# Reshaping a nanobody against a phage HNH domain protein

The target is an HNHc domain-containing protein from an uncultured Caudovirales phage. The binder is a 126-residue nanobody, numbered sequentially along its chain rather than by an antibody scheme.

Target sequence: MKRSTIRRTIKHKDPVTPGVRELVLKRDRGCIASRIGMPGLCGSQFGPSPYPTLEIDHVNNAGLGKRGPSTQENLVTLCGLHHRMKTEQGRIWRPKINDYLSELYSES

Starting nanobody: QVQLQESGGGLVQAGGSLRLSCAASGNLSRIILMGWYRQAPGKERELVASIIGRSLTNYADSVKGRFTISRDNAKNTVYLQMNSLKPEDTAVYYCAAEDLDVDVPYGLDGGNYDYWGQGTQVTVSS

Modelled complex:
Amino acid sequence: MKRSTIRRTIKHKDPVTPGVRELVLKRDRGCIASRIGMPGLCGSQFGPSPYPTLEIDHVNNAGLGKRGPSTQENLVTLCGLHHRMKTEQGRIWRPKINDYLSELYSES
Amino acid sequence: QVQLQESGGGLVQAGGSLRLSCAASGNLSRIILMGWYRQAPGKERELVASIIGRSLTNYADSVKGRFTISRDNAKNTVYLQMNSLKPEDTAVYYCAAEDLDVDVPYGLDGGNYDYWGQGTQVTVSS
């Protein structure tokens, strides 16, 4: 595909920058599942593992096929297993993740 | 540095209640996550309850419905209300806190606390 019009190319990907990724990983210190009461051991998308993968999750989406902003206030660290759980049970876990983020960024 | 001081432990009969307190002092500006852990003789230390901010709580399955964690308005003191106590609750209870400004390597499950209290003994007799 050749060059898109400026209007089409401005439909934005909002990638997580390395700096923001590092901030989120250090903030969360790993998968946040245990902090918000998600059940089960950490792991990958294939099940529990003593060596879980860590993923950066966009907590709130902007609609079908779109991610919300790639800022630290909309990102959390989840292992592959718990990331899948959040995706499958979003009605349960998205509010709890948003409560976690709200507590982190609220004024004391 | 942050200092944590537990109080409220003691000896109580099964079915009784205790309220533990953990007072935090020092540079508290980045202390968001606090929790209670316990360690019984011959066992590993385990999470009892945690609180993020004022209201986001989490409990071990073994204490759900019996224990309540809460935090005062200034967020400097955390409480653990322990009801319907059982002999299996006998342990040293530790307060712990995470400081967001401490630069530690991130772990796999995010449960790495920076400050620990000295512990308070809770003994539940039959």

The site combines the target's helical L25–D28, the R29–C31 loop, the S34–I36 helix and a later helix bearing D99, Y100, E103 and L104. The nanobody's CDR3 runs along the loop, while CDR2 faces R35 and the later helix.

All structures here are computed, so every binding effect is a prediction rather than a measurement. Each variant is made from and compared with the working design, the best so far. Substitutions always belong to the binder.

## G53D and S55V

G53D with S55V is worth a look, because it is predicted to impair binding. Binder G53 grazes target E103, and S55 hydrogen-bonds to it. Aspartate could repel that glutamate, and valine has no hydroxyl to offer, but the variant's placement is too uncertain to confirm either idea. The starting design stays.

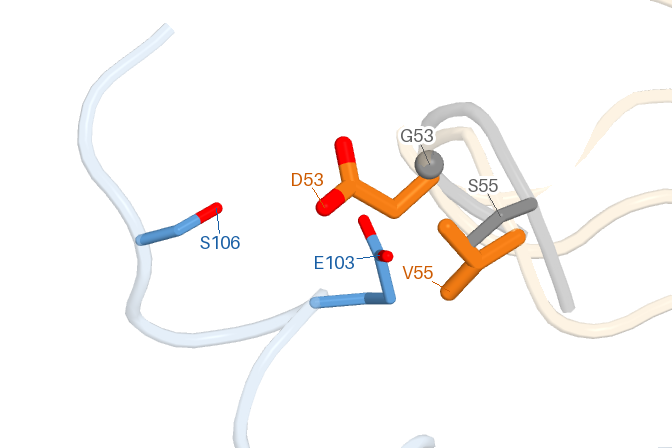
G53D and S55V overlaid on the earlier pose near target E103, with old side chains gray, new ones orange and target residues blue. Only one of the repeated predictions is pictured each time, with dashes for its possible hydrogen bonds; only those that persist from model to model count as bonds in the text.

## Y106R and D109N

In this binder, Y106R with D109N reduces predicted binding. Y106 rests against target L25, R29 and L54, while D109's backbone bonds to target S34. No reliable pose emerges, though adding positive charge beside target R29 is a plausible handicap. Neither substitution is kept.

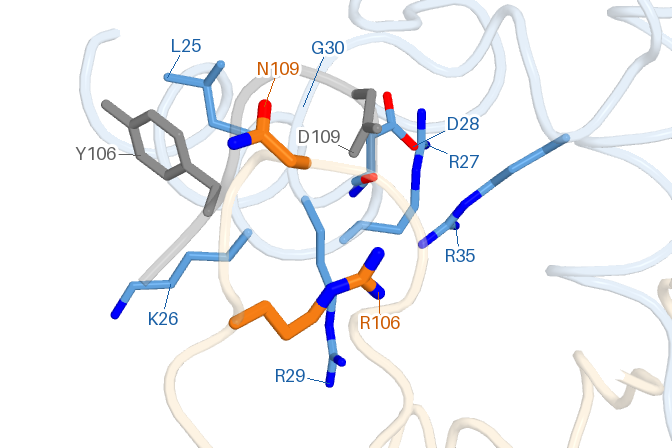
Y106R and D109N overlaid on the earlier pose near target L25, R29 and R35.

## N58S and L100G

The computed effect of N58S with L100G is detrimental, and the pair is dropped. Binder N58 hydrogen-bonds to the backbone of target S34, and L100 only brushes target R27. Serine may be too short for that bond, and glycine may loosen CDR3, but the new contacts cannot be trusted.

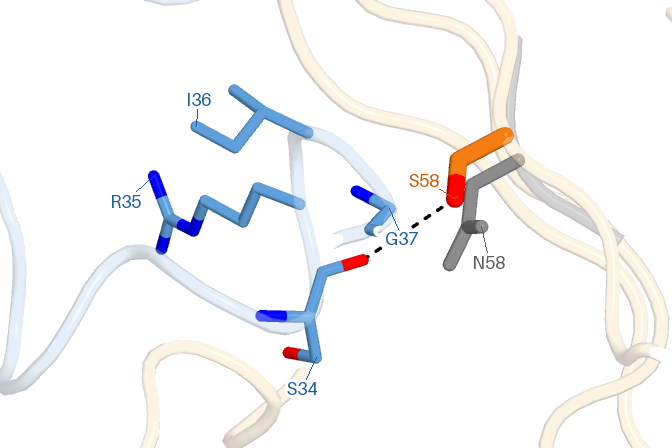
N58S beside target S34, R35, I36 and G37.

## G110Y and N112T

The G110Y/N112T form is expected to grip the target less tightly. Binder G110 uses its backbone to bond with target R29 and R35, and N112's backbone also bonds to R29. Such a close approach may leave no room for tyrosine, although the variant has no dependable pose. We set it aside.

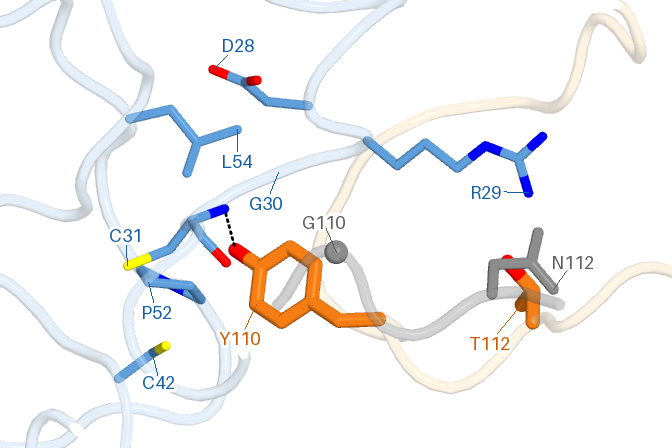
G110Y and N112T near target R29, G30 and C31.

## I52N and L56V

I52N with L56V probably impairs binding, according to the model. Binder I52 lies against target R35 and Y100, and L56 against target D99 and Y100. Making one polar and the other shorter could weaken the nonpolar cover over that tyrosine. The resulting arrangement is unresolved, and both are discarded.

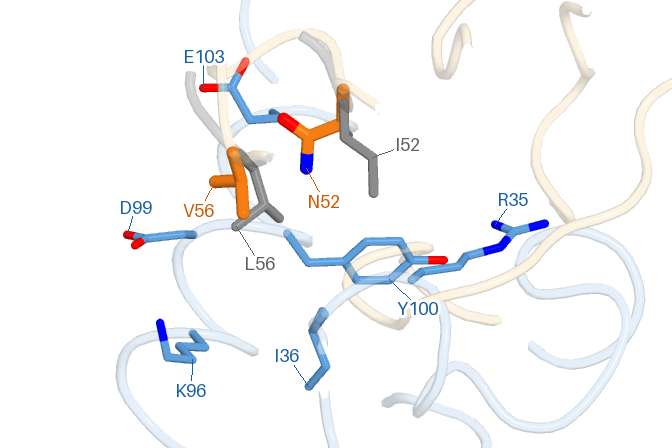
I52N and L56V overlaid on the earlier pose near target R35, D99 and Y100.

## S29Q and G110S

The modeled interaction between the target and the S29Q/G110S variant suffers. Binder S29 has no lasting contact, so suspicion falls on G110 and its backbone bonds to target R29 and R35. Even serine may be too much there, but an uncertain pose and a second substitution leave that unproven. The starting design still stands.

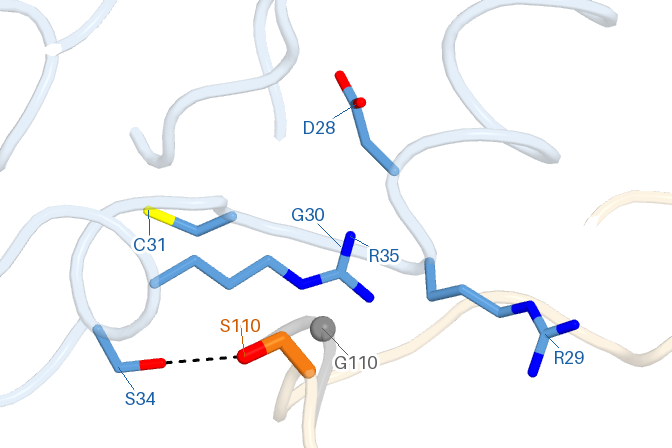
G110S near target R29, S34 and R35.

## L33I and I52V

L33I with I52V merits attention, because it is predicted to improve binding. Binder L33 only skims target R35, whereas I33 settles against it. The smaller V52 gives up R35 here but keeps target Y100.

CDR3 shifts too: L108 meets target C42 and G110 gains a backbone bond with target C31, while D109 loses its bond to target S34. The two β-branched side chains seem to fit better together. This becomes the working design.

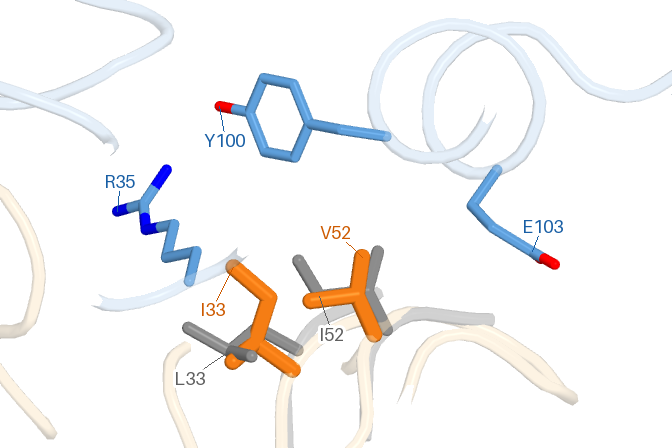
L33I and I52V beside target R35, Y100 and E103.

## E98I and Y106P

In this binder, E98I with Y106P boosts predicted binding, and both are carried forward. I98 still leans on target R29 but surrenders the glutamate's salt bridges to R29 and R35. P106 keeps the tyrosine's contacts with target L25 and R29.

Elsewhere, binder I33 reaches target L104, N58 meets target R35 and D109 meets target C42, though backbone bonds from G110 to target C31 and N112 to target R29 disappear. An arginine has a long nonpolar stem, and covering it may be worth more than pairing its charge. Proline may also steady the loop.

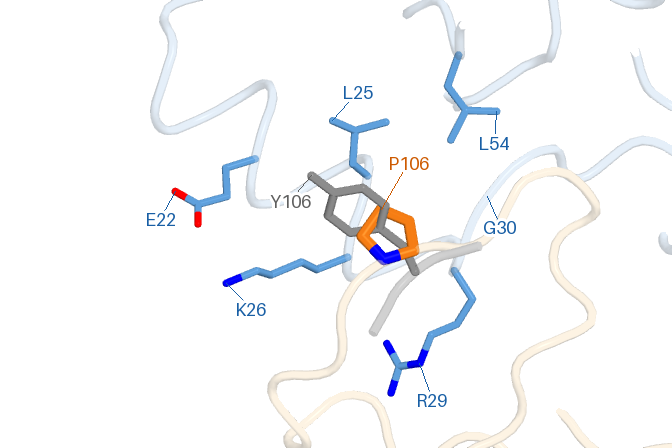
Y106P near target L25, K26 and R29.

## V52A and I98L

The predicted effect of V52A with I98L is strongly detrimental. In the working design, V52 now touches target R35, Y100 and E103, while alanine retains only a glancing contact with E103. L98 still meets target R29, but binder I33 loses target L104. A gap left by alanine is the most visible explanation, though leucine may contribute. Both are rejected.

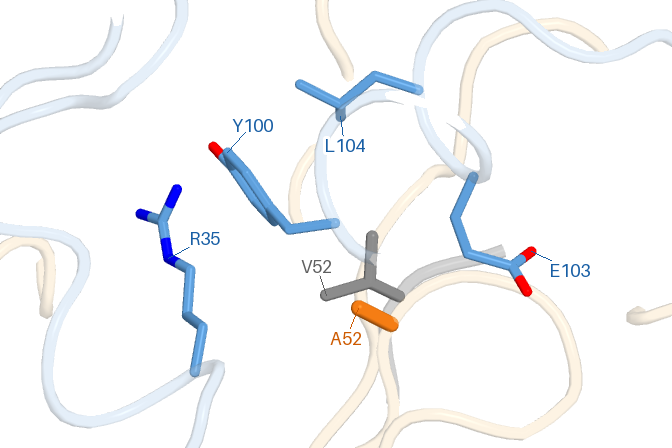
V52A near target R35, Y100, E103 and L104.

## P106L and L108F

The P106L/L108F form grips the target about as tightly in the model. L106 keeps target L25 and trades R29 for K26. F108 loses the backbone bond to target C31 and the contacts with target C42 and P52, and binder G107 loses its bond to target R29. Other contacts slip too, so the interface does not explain the even result. The working design is unchanged.

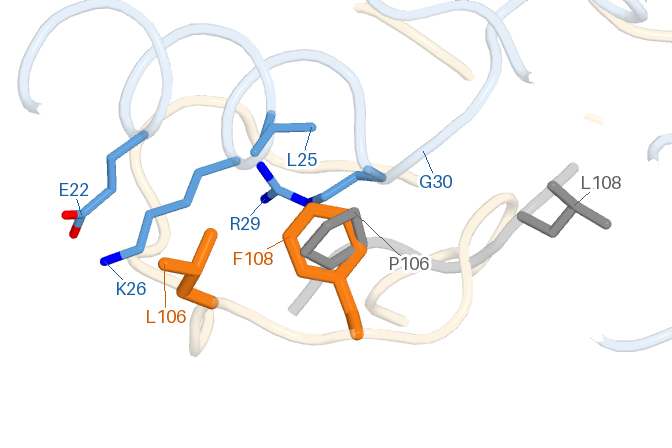
P106L and L108F near target L25, K26 and R29, with the old binder overlaid on the new pose.

## S50Q and Y113E

S50Q with Y113E probably impairs binding severely, going by the prediction. Binder S50 lightly touches target S34 and R35, and Y113 brushes R35. Q50 keeps only a faint R35 contact, E113 has no persistent partner, and V52 comes away from R35. These peripheral residues may help shape the surface around that arginine. Neither change stays.

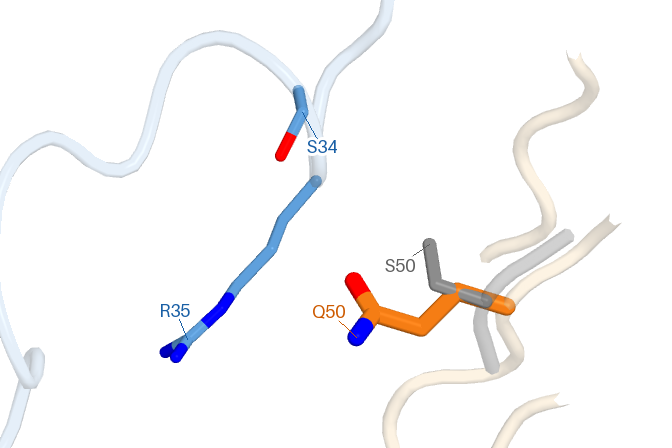
S50Q beside target S34 and R35.

## I33F and D109S

The computed interaction between the target and the I33F/D109S variant suffers. F33 adds target Y100 to the isoleucine's R35 and L104 contacts, but binder V52 loses target E103 and N58 loses R35. S109 also lets go of target C42. The ring may gain its contact at its neighbors' expense, and the pair is not retained.

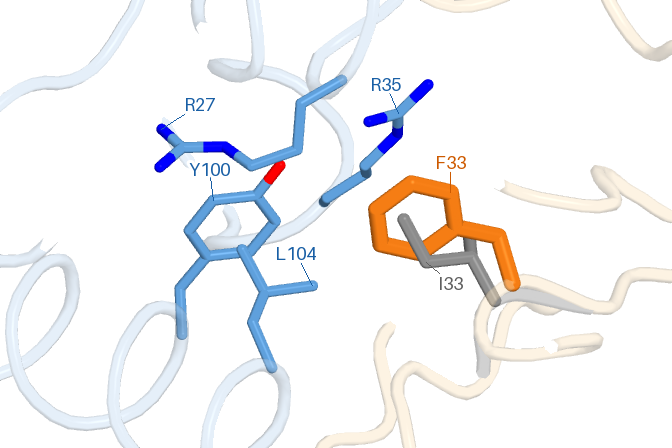
I33F among target R35, Y100 and L104.

## N58W and G110Y

N58W with G110Y is worth a look, because it is predicted to impair binding sharply. Binder N58 sits against target R35 and I36, whereas tryptophan shifts to S34 and G37. Y110 loses the backbone bond to target R35 and scarcely reaches R29. Binder R54's bond to target E103 also goes, suggesting that the added bulk unseats both loops. The variant is dropped.

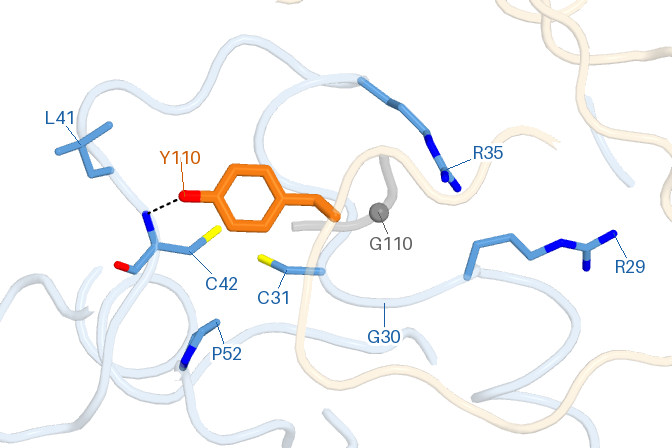
G110Y near target R29, C31, R35 and C42.

## I98L and P106D

In this binder, I98L with P106D greatly reduces predicted binding. L98 keeps target R29, but D106 exchanges proline's contacts with target L25 and R29 for a position near the like-charged target E22. Binder I33 and V52 lose target L104 and R35, respectively. Repulsion is a likely cost, although I98L has now appeared in two large setbacks and may share the blame. Neither is adopted.

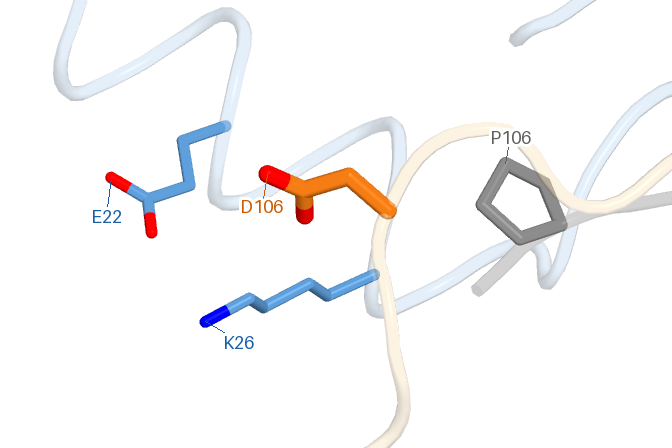
P106D near target E22 and K26, with the old binder overlaid on the new pose.

## S55K and V104T

The modeled effect of S55K with V104T is favorable, and this becomes the working design. K55 lies along target E103 in place of serine's hydrogen bond. Its positive charge may suit the glutamate, although no salt bridge appears. T104 keeps valine's contact with target R29, offering a similar shape with a hydroxyl. Either could supply the gain.

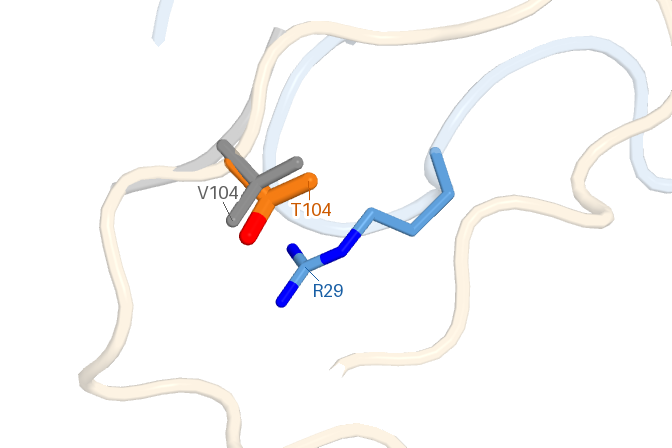
V104T beside target R29.

## R30G and G111L

The R30G/G111L form is expected to grip the target about as tightly. Binder position 30 makes no stable contact either way, and position 111 swaps a slight touch on target R29 for one on S34. Both appear marginal to the interface, and we keep the working design.

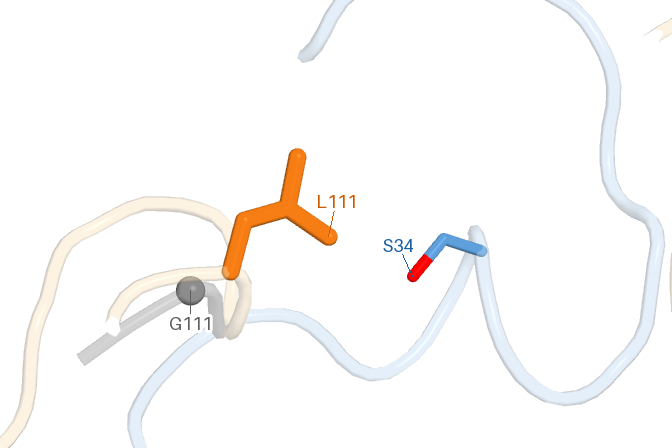
G111L near target S34.

## G110N and N112S

G110N with N112S probably impairs binding badly, the model suggests. N110 gains a hydrogen bond to target S34 but forfeits glycine's backbone bonds to R29 and R35. Binder L108's bond to target C31 and K55's contact with target E103 vanish too. Position 112 only grazes R29 before and after, so losing glycine is the likelier cause. Both are discarded.

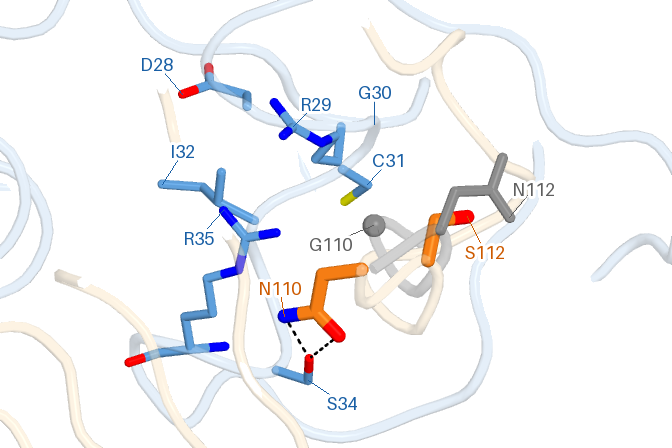
G110N and N112S near target R29, C31, S34 and R35.

## I33W and G107D

The predicted interaction between the target and the I33W/G107D variant suffers. D107 preserves the backbone bond to target R29. W33 keeps target R35 but loses L104, and binder V52 parts from target E103. As with phenylalanine, a ring at 33 may crowd this corner. The working design stays.

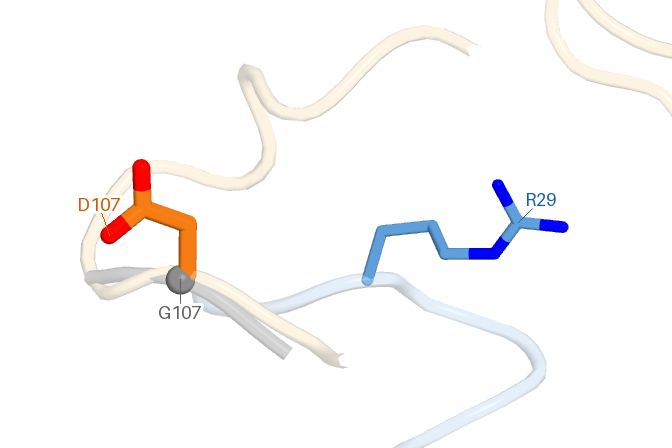
G107D beside target R29.

## I98E and T104Y

I98E with T104Y deserves a look, because it is predicted to impair binding heavily. E98 restores the salt bridges to target R29 and R35, and Y104 still rests on R29. Yet binder V52 and N58 both lose R35, and I33 loses target L104. The charge pairs apparently fail to offset that lost packing, though tyrosine could also be responsible. Neither is kept.

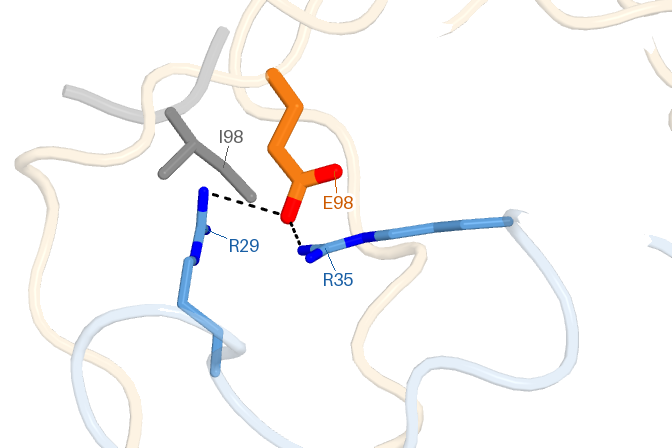
I98E beside target R29 and R35.

## The final design

The best design overall carries L33I, I52V, S55K, E98I, V104T and Y106P. It is predicted to bind far better than the start, with moderate confidence in its modeled interface.

Final nanobody: QVQLQESGGGLVQAGGSLRLSCAASGNLSRIIIMGWYRQAPGKERELVASIVGRKLTNYADSVKGRFTISRDNAKNTVYLQMNSLKPEDTAVYYCAAIDLDVDTPPGLDGGNYDYWGQGTQVTVSS

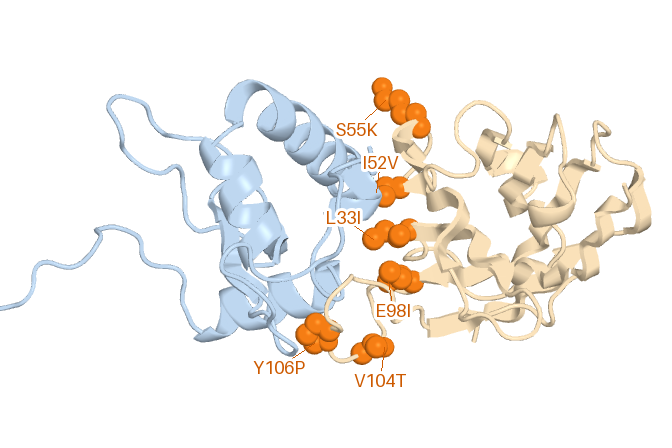
The final complex, with the target pale blue, the binder pale orange and the changed side chains as orange spheres.

## What this target wants

The predictions favor a CDR3 that wraps target R29. Binder I98, T104 and P106 pack around it, D114 pairs with its charge, and the backbones of D99, V102, G107 and G110 hydrogen-bond to it. Nearby, binder L108 bonds to the backbone of target C31 and D103 forms a salt bridge with target K26. Glycine looks safest at 110, since every variant replacing it fares worse.

Across target R35, Y100 and L104, the models prefer medium-sized nonpolar side chains: isoleucine at binder 33, valine at 52 and leucine at 56. Asparagine at 58 bonds to the neighboring target backbone, and lysine at 55 suits target E103.

They disfavor aromatics at binder 33, alanine or asparagine at 52, charge at 106, and leucine or glutamate in place of I98. Because substitutions come in pairs, these remain inferences, but the recurring preference is for close packing and intact backbone bonds over extra bulk or extra salt bridges.